The starting design is an antibody Fv modelled against the helices of a DUF3144 domain-containing protein from Thalassomonas. All structures and binding outcomes here come from prediction, not measurement.

Target: MSESTPTPNEKAAAKSTPSETPDKEKASEVAEKDTAKQLKADMLQLCDDFAQFNEECAFVCDAFASIVREPETLDDPTIAGFSHYSIWLKEQVESFKERIYEAQRSLNR

Starting design: VH: QVQLVQSGAEMKKPGSSVKVSCKASGGSISTYSIDWVRQAPGQGLEWMGGIIPYYDDTKYAEKFQGRLTITADRATNTAYMELSSLRFEDTAIYYCARGFPLFGFFGIFLYWGQGTLVTVSS VL: DIVMTQSPLSLPVTPGEPASISCRSNQSLLYSKAINLLNWYLQRPGQSPQVLIYFASRRYPGVPDRFSGSGSGTDFTLKISRVEAEDVGVYYCMQSFQVPLTFGPGTKVDIK

Predicted starting complex, target first:
Amino acid sequence: MSESTPTPNEKAAAKSTPSETPDKEKASEVAEKDTAKQLKADMLQLCDDFAQFNEECAFVCDAFASIVREPETLDDPTIAGFSHYSIWLKEQVESFKERIYEAQRSLNR
Amino acid sequence: QVQLVQSGAEMKKPGSSVKVSCKASGGSISTYSIDWVRQAPGQGLEWMGGIIPYYDDTKYAEKFQGRLTITADRATNTAYMELSSLRFEDTAIYYCARGFPLFGFFGIFLYWGQGTLVTVSS
Amino acid sequence: DIVMTQSPLSLPVTPGEPASISCRSNQSLLYSKAINLLNWYLQRPGQSPQVLIYFASRRYPGVPDRFSGSGSGTDFTLKISRVEAEDVGVYYCMQSFQVPLTFGPGTKVDIK
Repeated sequence: MSESTPTPNEKAAAKSTPSETPDKEKASEVAEKDTAKQLKADMLQLCDDFAQFNEECAFVCDAFASIVREPETLDDPTIAGFSHYSIWLKEQVESFKERIYEAQRSLNR
Repeated sequence: QVQLVQSGAEMKKPGSSVKVSCKASGGSISTYSIDWVRQAPGQGLEWMGGIIPYYDDTKYAEKFQGRLTITADRATNTAYMELSSLRFEDTAIYYCARGFPLFGFFGIFLYWGQGTLVTVSS
Repeated sequence: DIVMTQSPLSLPVTPGEPASISCRSNQSLLYSKAINLLNWYLQRPGQSPQVLIYFASRRYPGVPDRFSGSGSGTDFTLKISRVEAEDVGVYYCMQSFQVPLTFGPGTKVDIK
């Protein structure tokens, strides 16, 4: 929740007490805006990176689908490729999991 | 989005060495290949070599064997090439590119650095 | 080494007209009877290369559908159905069948 905090402008009566000088209130408001702006930017970056990952997954799936339609094409280099791309996939999913959890923690602050 | 940012232009004398860096953002380079491709003025593209950091596996075109070293630092997500015994004909733009290794064959260079001009002159 | 050739080396075009670029290799690029390890790149003036086509005929996501690739084995073609001003640049085919990876000499597409 947000809200809304004690903005110095209302309740306590009114607020508003002189203790919230314009410079201090502005600095606090700017800090909150910067944090929200950074979180929004981080989420946009995460979405963009996931979209790129999805395109790479489609490319890898296209390659493997083409190869496995011809069963006689499963040779040692092809098997090594499947093994490597399984490692790549696990690494990418773990990385995105960690980034998603970090974003979740940032939301709860 | 993946970006590959290379170190700046270099002016070198014949016989010296140059080391060019390629720092990747937007994901680990560990399980991709990082390849180096150069382009002499007015000429086409020439593959020099590449590395798969996960395995520390390098490949070099034979003409560069012995004077090209490609490395990667997974902690900084940065790949490097070092070319020694520079000659006038090594004047070129040097690109790094990130691709997918598949059995050593795919070589699909999805993302390219901005290029680093290396000028070899007296 | 696999030698890649391209034809023509220079291709002046009128905007809105089609363009066709040929690429040939001196060895088959058909891997395991399934995929052709041939890629197409475009290098616009002053820019780094960018991928257009992989596996000879598959358009990388985001590449406009006016680009198409075809061919198998040793003969490959890149077509642009309606050339636009932004398509100016040098087109390279590249084989990834074996080390060393080798590019064709490039085809410069320019507006006449």

H: and L: mark the binder's heavy and light chains, each numbered sequentially; unprefixed residues belong to the target. CDR-H3 lies across a hydrophobic patch including F59, V60, Y85 and W88. The other heavy-chain loops sit near H84, while the light chain runs from E55 to T78.

## Variant 1

Q: H:F103 rests against I67, T78 and G81; H:G26 grazes D49, and L:Y60 grazes E55. True or false: the H:G26N, H:F103T, L:Y60N variant binds less tightly than the starting design?

A: True, binding is predicted to weaken, with no reliable placement. Threonine may be too small to replace the H:F103 ring.

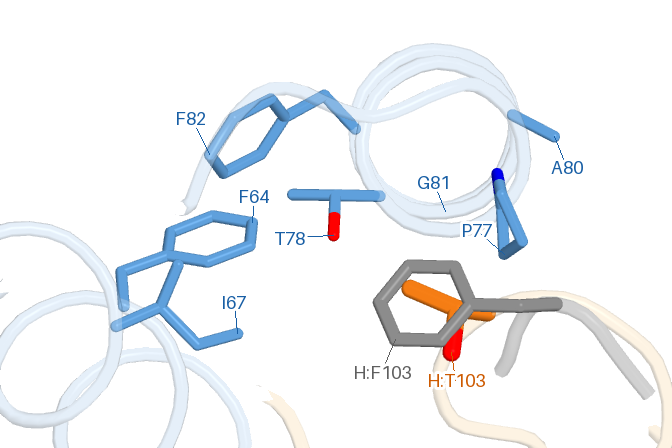
H:F103T near I67, T78 and G81, with the old side chain gray, the new one orange and target residues blue. Each close-up shows one of several predicted models, with close polar atoms joined by dashes; only those that persist from model to model count as bonds in the text.

## Variant 2

Q: H:Y32 contacts and hydrogen-bonds to E56 and W88; H:S28 skims E91 and Q92, and H:Y111 skims Q52 and E56. What do you predict for H:S28D, H:Y32T and H:Y111L?

A: Probably no change in engagement. H:D28 and H:T32 make no lasting contact, and H:L111 brushes Q52. The binder shifts, and new packing, including H:L110 against F59, may compensate. The starting design remains the working design.

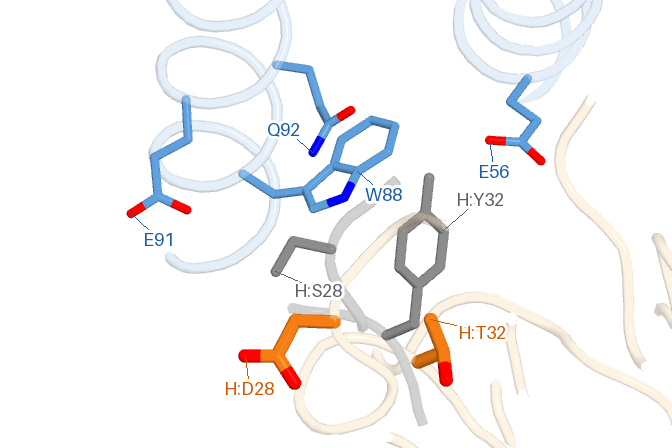
H:Y32T and H:S28D near E56, W88, E91 and Q92.

## Variant 3

Q: L:Y31 hydrogen-bonds to D75 and T78, and H:S30 brushes E91. Will H:S30Q with L:Y31L strengthen engagement?

A: No, predicted binding is far weaker, and the placement is uncertain. Leucine's inability to form those hydrogen bonds may contribute.

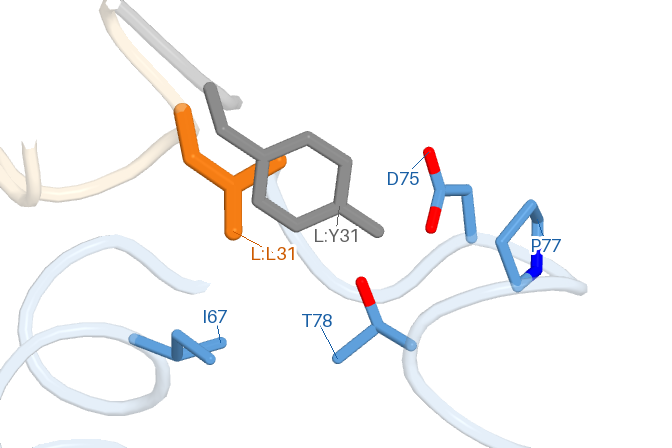
L:Y31L overlaid on the earlier pose, near D75 and T78.

## Variant 4

Q: H:P101 meets H84, and its backbone bonds to Y85. L:Y54 lies against F59 and bonds to D62; L:K33 skims E70, E72 and T73. What would you expect from H:P101K, L:K33Y and L:Y54H?

A: Expect much weaker binding. The model finds no convincing fit. Lysine may suit the aromatic patch poorly, and histidine may not reach D62.

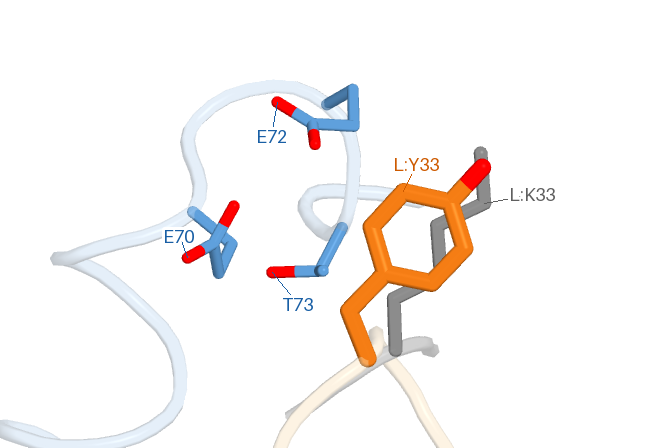
L:K33Y overlaid on the earlier pose, near E70, E72 and T73.

## Variant 5

Q: H:Y54 touches I87, H:S28 skims E91 and Q92, and L:Y31 bonds to D75 and T78. Would H:S28D, H:Y54V and L:Y31H loosen the grip?

A: Yes, the predicted grip loosens, with no settled pose. Variant 2 tolerated H:S28D, so the lost tyrosines are likelier causes.

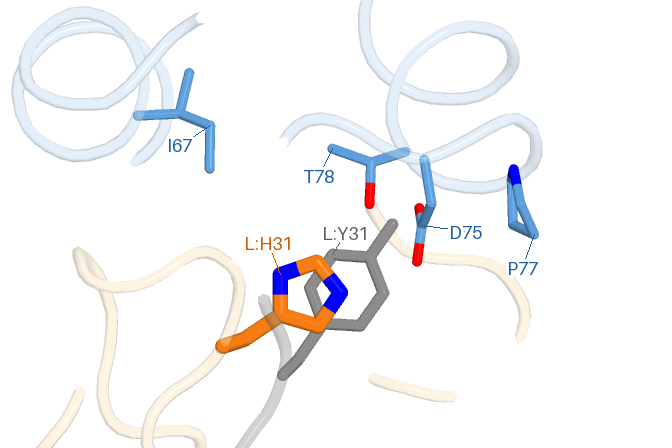
L:Y31H near I67, D75 and T78.

## Variant 6

Q: H:S30 and H:L110 lightly touch E91 and E56 respectively, and L:Y31 bonds to D75 and T78. Are H:S30T, H:L110R and L:Y31S an upgrade?

A: No, they are a predicted downgrade, with uncertain contacts. Serine keeps a hydroxyl but probably lacks tyrosine's reach.

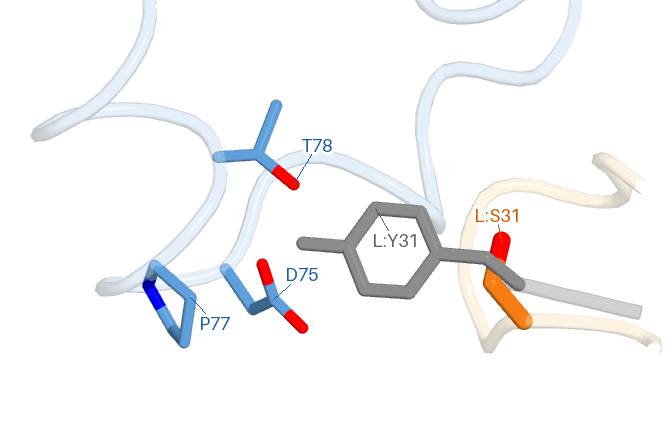
L:Y31S overlaid on the earlier pose, near D75 and T78.

## Variant 7

Q: H:Y54 touches I87, and H:F106 sits against A63 and Y85. True or false: the H:Y54L, H:F106M variant binds less tightly?

A: True, far less tightly in the prediction, with no dependable pose. Both replacements are hydrophobic, so flat aromatic shape may matter at one or both sites.

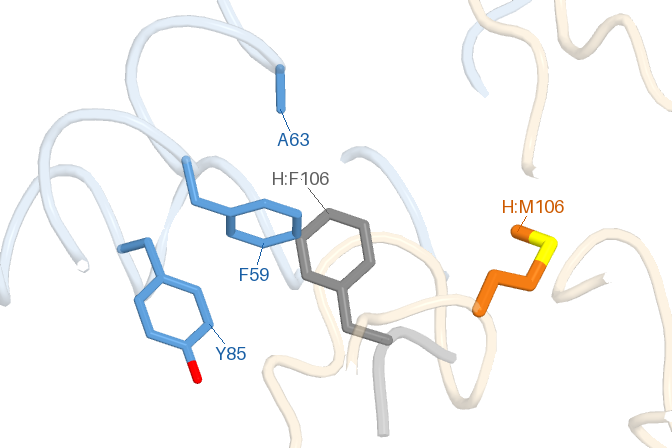
H:F106M near F59, A63 and Y85.

## Variant 8

Q: H:F103 covers I67, T78 and G81, L:Y54 engages F59 and D62, and H:S28 skims E91 and Q92. What do you predict for H:S28K, H:F103W and L:Y54E?

A: Probably much weaker engagement; the model cannot place this variant reliably. Glutamate could repel D62, and tryptophan could crowd a site that fits phenylalanine.

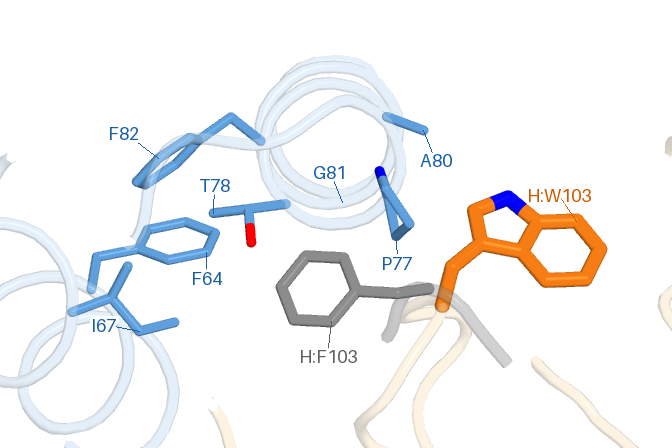
H:F103W overlaid on the earlier pose, near I67, T78 and G81.

## Variant 9

Q: H:Y55 contacts and bonds to H84, while L:K33 grazes E70, E72 and T73. Will H:Y55A with L:K33E strengthen engagement?

A: No, weaker engagement is predicted, and no clear pose emerges. Losing the ring beside H84 or bringing negative charge to an acidic loop could explain it.

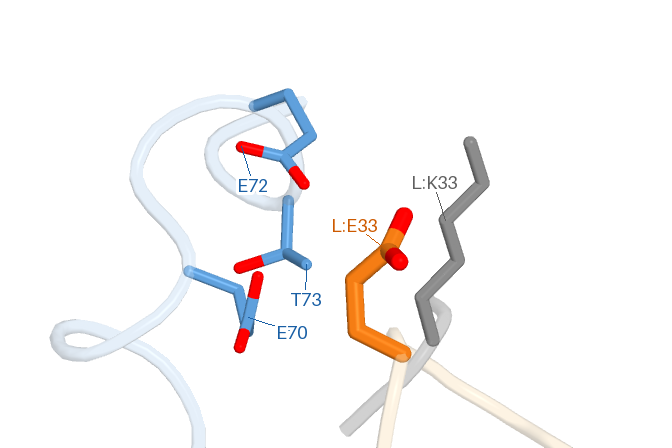
L:K33E overlaid on the earlier pose, near E70, E72 and T73.

## Variant 10

Q: H:Y54 touches I87, H:Y111 skims Q52 and E56, and L:F97 has no stable contact. What would you expect from H:Y54W, H:Y111R and L:F97L?

A: Expect stronger binding, probably. In a shifted pose, H:W54 spreads over A80, G81, H84 and Y85, hydrogen-bonding to Y85. H:R111 forms a salt bridge with E55, while L:L97 stays off the target and H:Y32 loses W88. The broader ring and complementary charge plausibly both help. This becomes the working design.

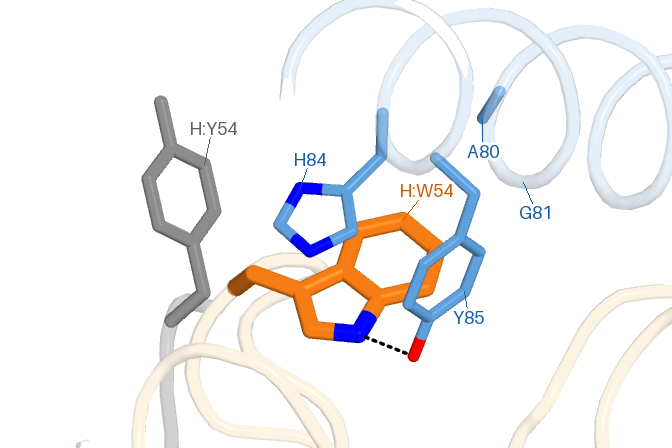
H:Y54W near A80, G81, H84 and Y85, with the old binder overlaid on the new pose.

## Variant 11

Q: H:F100 nestles among E56, F59, V60, Y85 and W88. L:S32 bonds to E70 and touches T73; H:S30 brushes H84. Would H:S30A, H:F100N and L:S32E loosen the grip?

A: Yes, the predicted grip loosens sharply, leaving the pose in doubt. Asparagine probably underfills the hydrophobic site, and glutamate may repel E70.

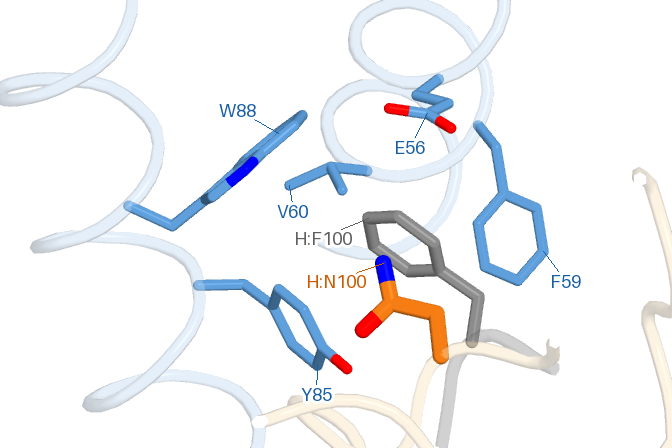
H:F100N overlaid on the earlier pose, near F59, V60, Y85 and W88.

## Variant 12

Q: H:F100 fills that same site, and L:A34 bonds to E70 through its backbone. Is H:F100P with L:A34L an upgrade?

A: No, it is a large predicted downgrade, without a trustworthy pose. Proline likely cannot replace the aromatic packing and may distort the loop.

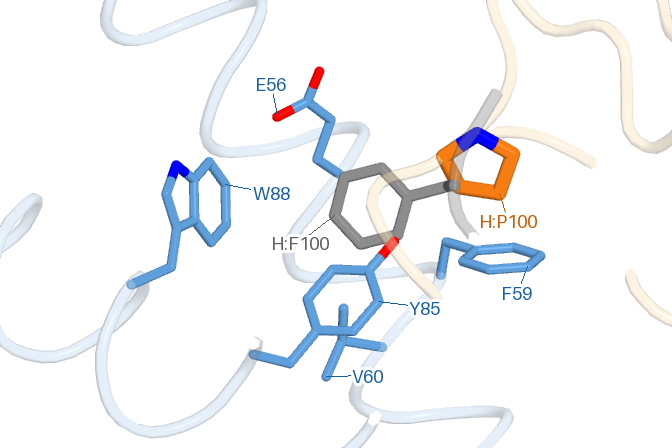
H:F100P near F59, V60, Y85 and W88.

## Variant 13

Q: H:F100 occupies the hydrophobic patch, H:L110 grazes E56, and L:I35 lies against S66 and I67. True or false: the H:F100T, H:L110G, L:I35T variant binds less tightly?

A: True, predicted binding is far weaker, and the fit is unresolved. Every mutation here removes hydrophobic bulk, with H:F100 again the leading suspect.

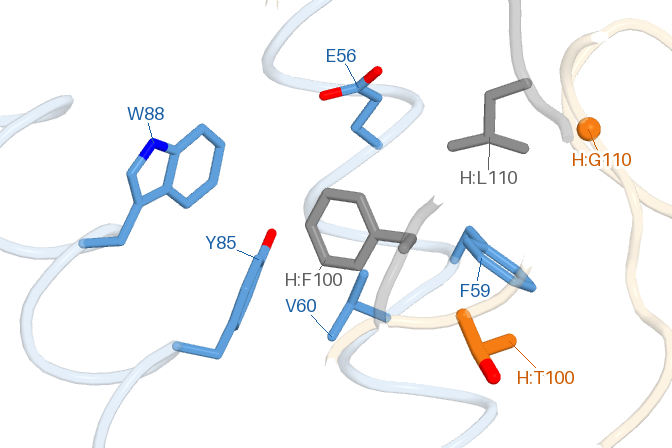
H:F100T and H:L110G near E56, F59, Y85 and W88.

## Variant 14

Q: H:Y32 contacts and bonds to E56, and H:R111 pairs with E55. What do you predict for H:Y32N with H:R111Q?

A: Probably weaker engagement. H:N32 loses steady contact, H:Q111 hydrogen-bonds to E56, and H:T31 loses its backbone bonds to H84 and Y85. Since variant 2 tolerated a small residue at H:32, the missing salt bridge may matter more.

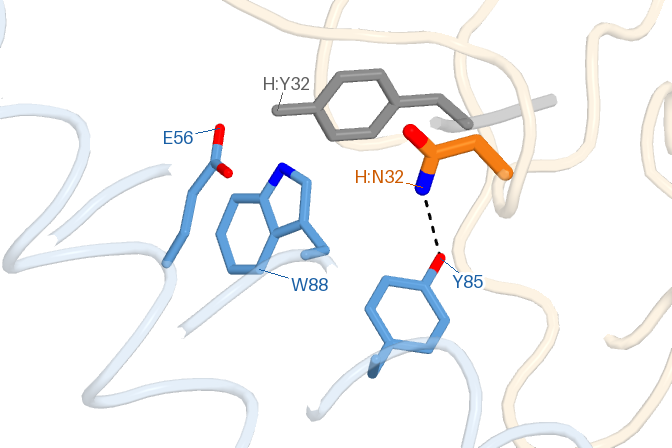
H:Y32N near E56, Y85 and W88.

## Variant 15

Q: H:L102 contacts F59, V60, F82 and Y85, and L:F55 contacts F59, D62 and A63. Will H:L102F with L:F55W strengthen engagement?

A: Yes, stronger engagement is predicted. Yet H:F102 has no lasting contact, and L:W55 keeps only A63. The binder shifts: H:Y32 regains its bond to W88, while H:W54 leaves A80 and G81. These contacts do not readily explain the gain. This becomes the working design.

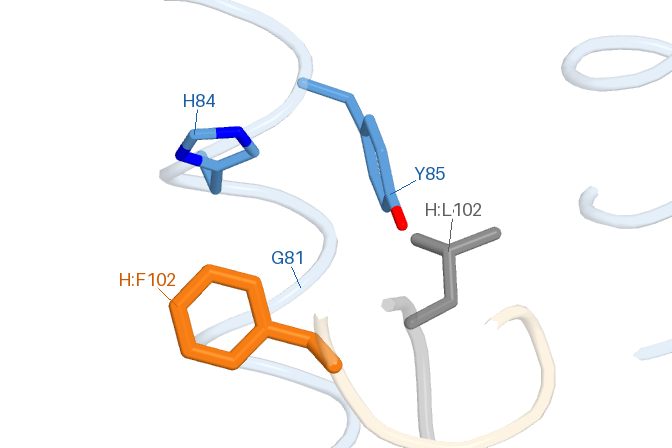
H:L102F near G81, H84 and Y85, with the old binder overlaid on the new pose.

## Variant 16

Q: H:P101 touches H84 and bonds to Y85 through its backbone, H:F109 has no stable contact, and L:W55 touches A63. What would you expect from H:P101N, H:F109L and the reversion L:W55F?

A: Expect stronger binding, probably. Neither H:N101 nor H:L109 holds the target, and L:F55 keeps A63. However, H:F102 now meets Y85, H:F106 meets I67, and L:Y31 meets T73, suggesting that the loops settle differently. These mutations are kept.

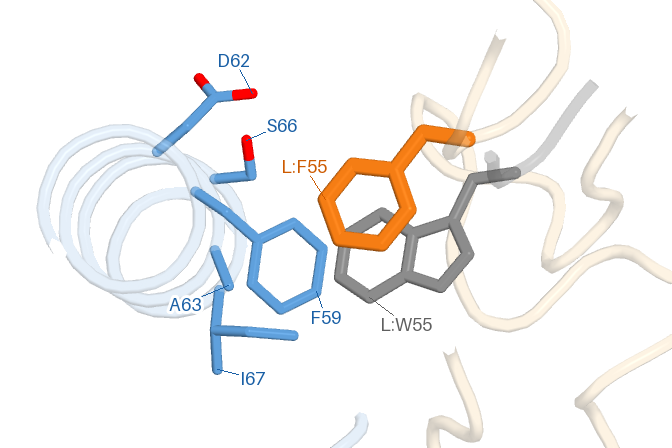
L:W55F near F59, D62 and A63.

## The final design

Variant 16 is the best overall, predicted to bind far better than the start, with moderate confidence in its interface. It carries H:Y54W, H:P101N, H:L102F, H:F109L, H:Y111R and L:F97L. None was tried alone, so individual credit remains uncertain.

Final design: VH: QVQLVQSGAEMKKPGSSVKVSCKASGGSISTYSIDWVRQAPGQGLEWMGGIIPWYDDTKYAEKFQGRLTITADRATNTAYMELSSLRFEDTAIYYCARGFNFFGFFGILLRWGQGTLVTVSS VL: DIVMTQSPLSLPVTPGEPASISCRSNQSLLYSKAINLLNWYLQRPGQSPQVLIYFASRRYPGVPDRFSGSGSGTDFTLKISRVEAEDVGVYYCMQSLQVPLTFGPGTKVDIK

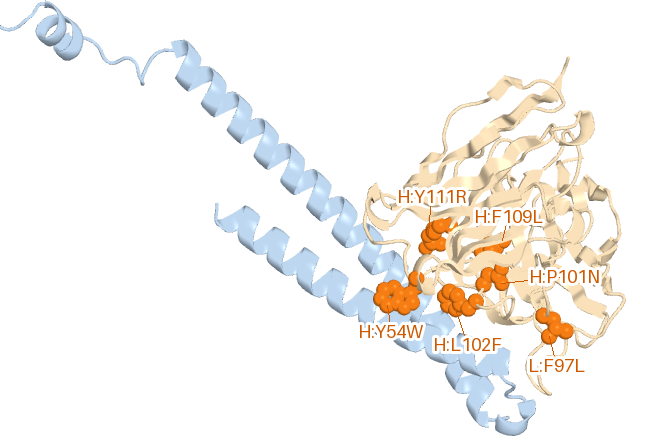
The final complex, with the target pale blue, the binder pale orange and side chains that differ from the start as orange spheres.

## What this target wants

The predictions favor aromatic rings on the hydrophobic patch: H:F100 among F59, V60, Y85 and W88, supported by H:F102, H:F103 and H:F106, with H:W54 and H:Y55 around H84.

The acidic edges appear to suit positive charges and hydrogen-bond donors: H:R98 at E56, H:R111 at E55, L:R58 and L:Y54 at D62, and L:S32 at E70. Near T78, the models favor tyrosine at L:31 for its reach and hydroxyl.

The predictions argue against shrinking H:F100, replacing L:Y31, placing aliphatic side chains at H:54, or putting glutamate beside D62 or E70. Each warning rests on variants that carried other mutations too.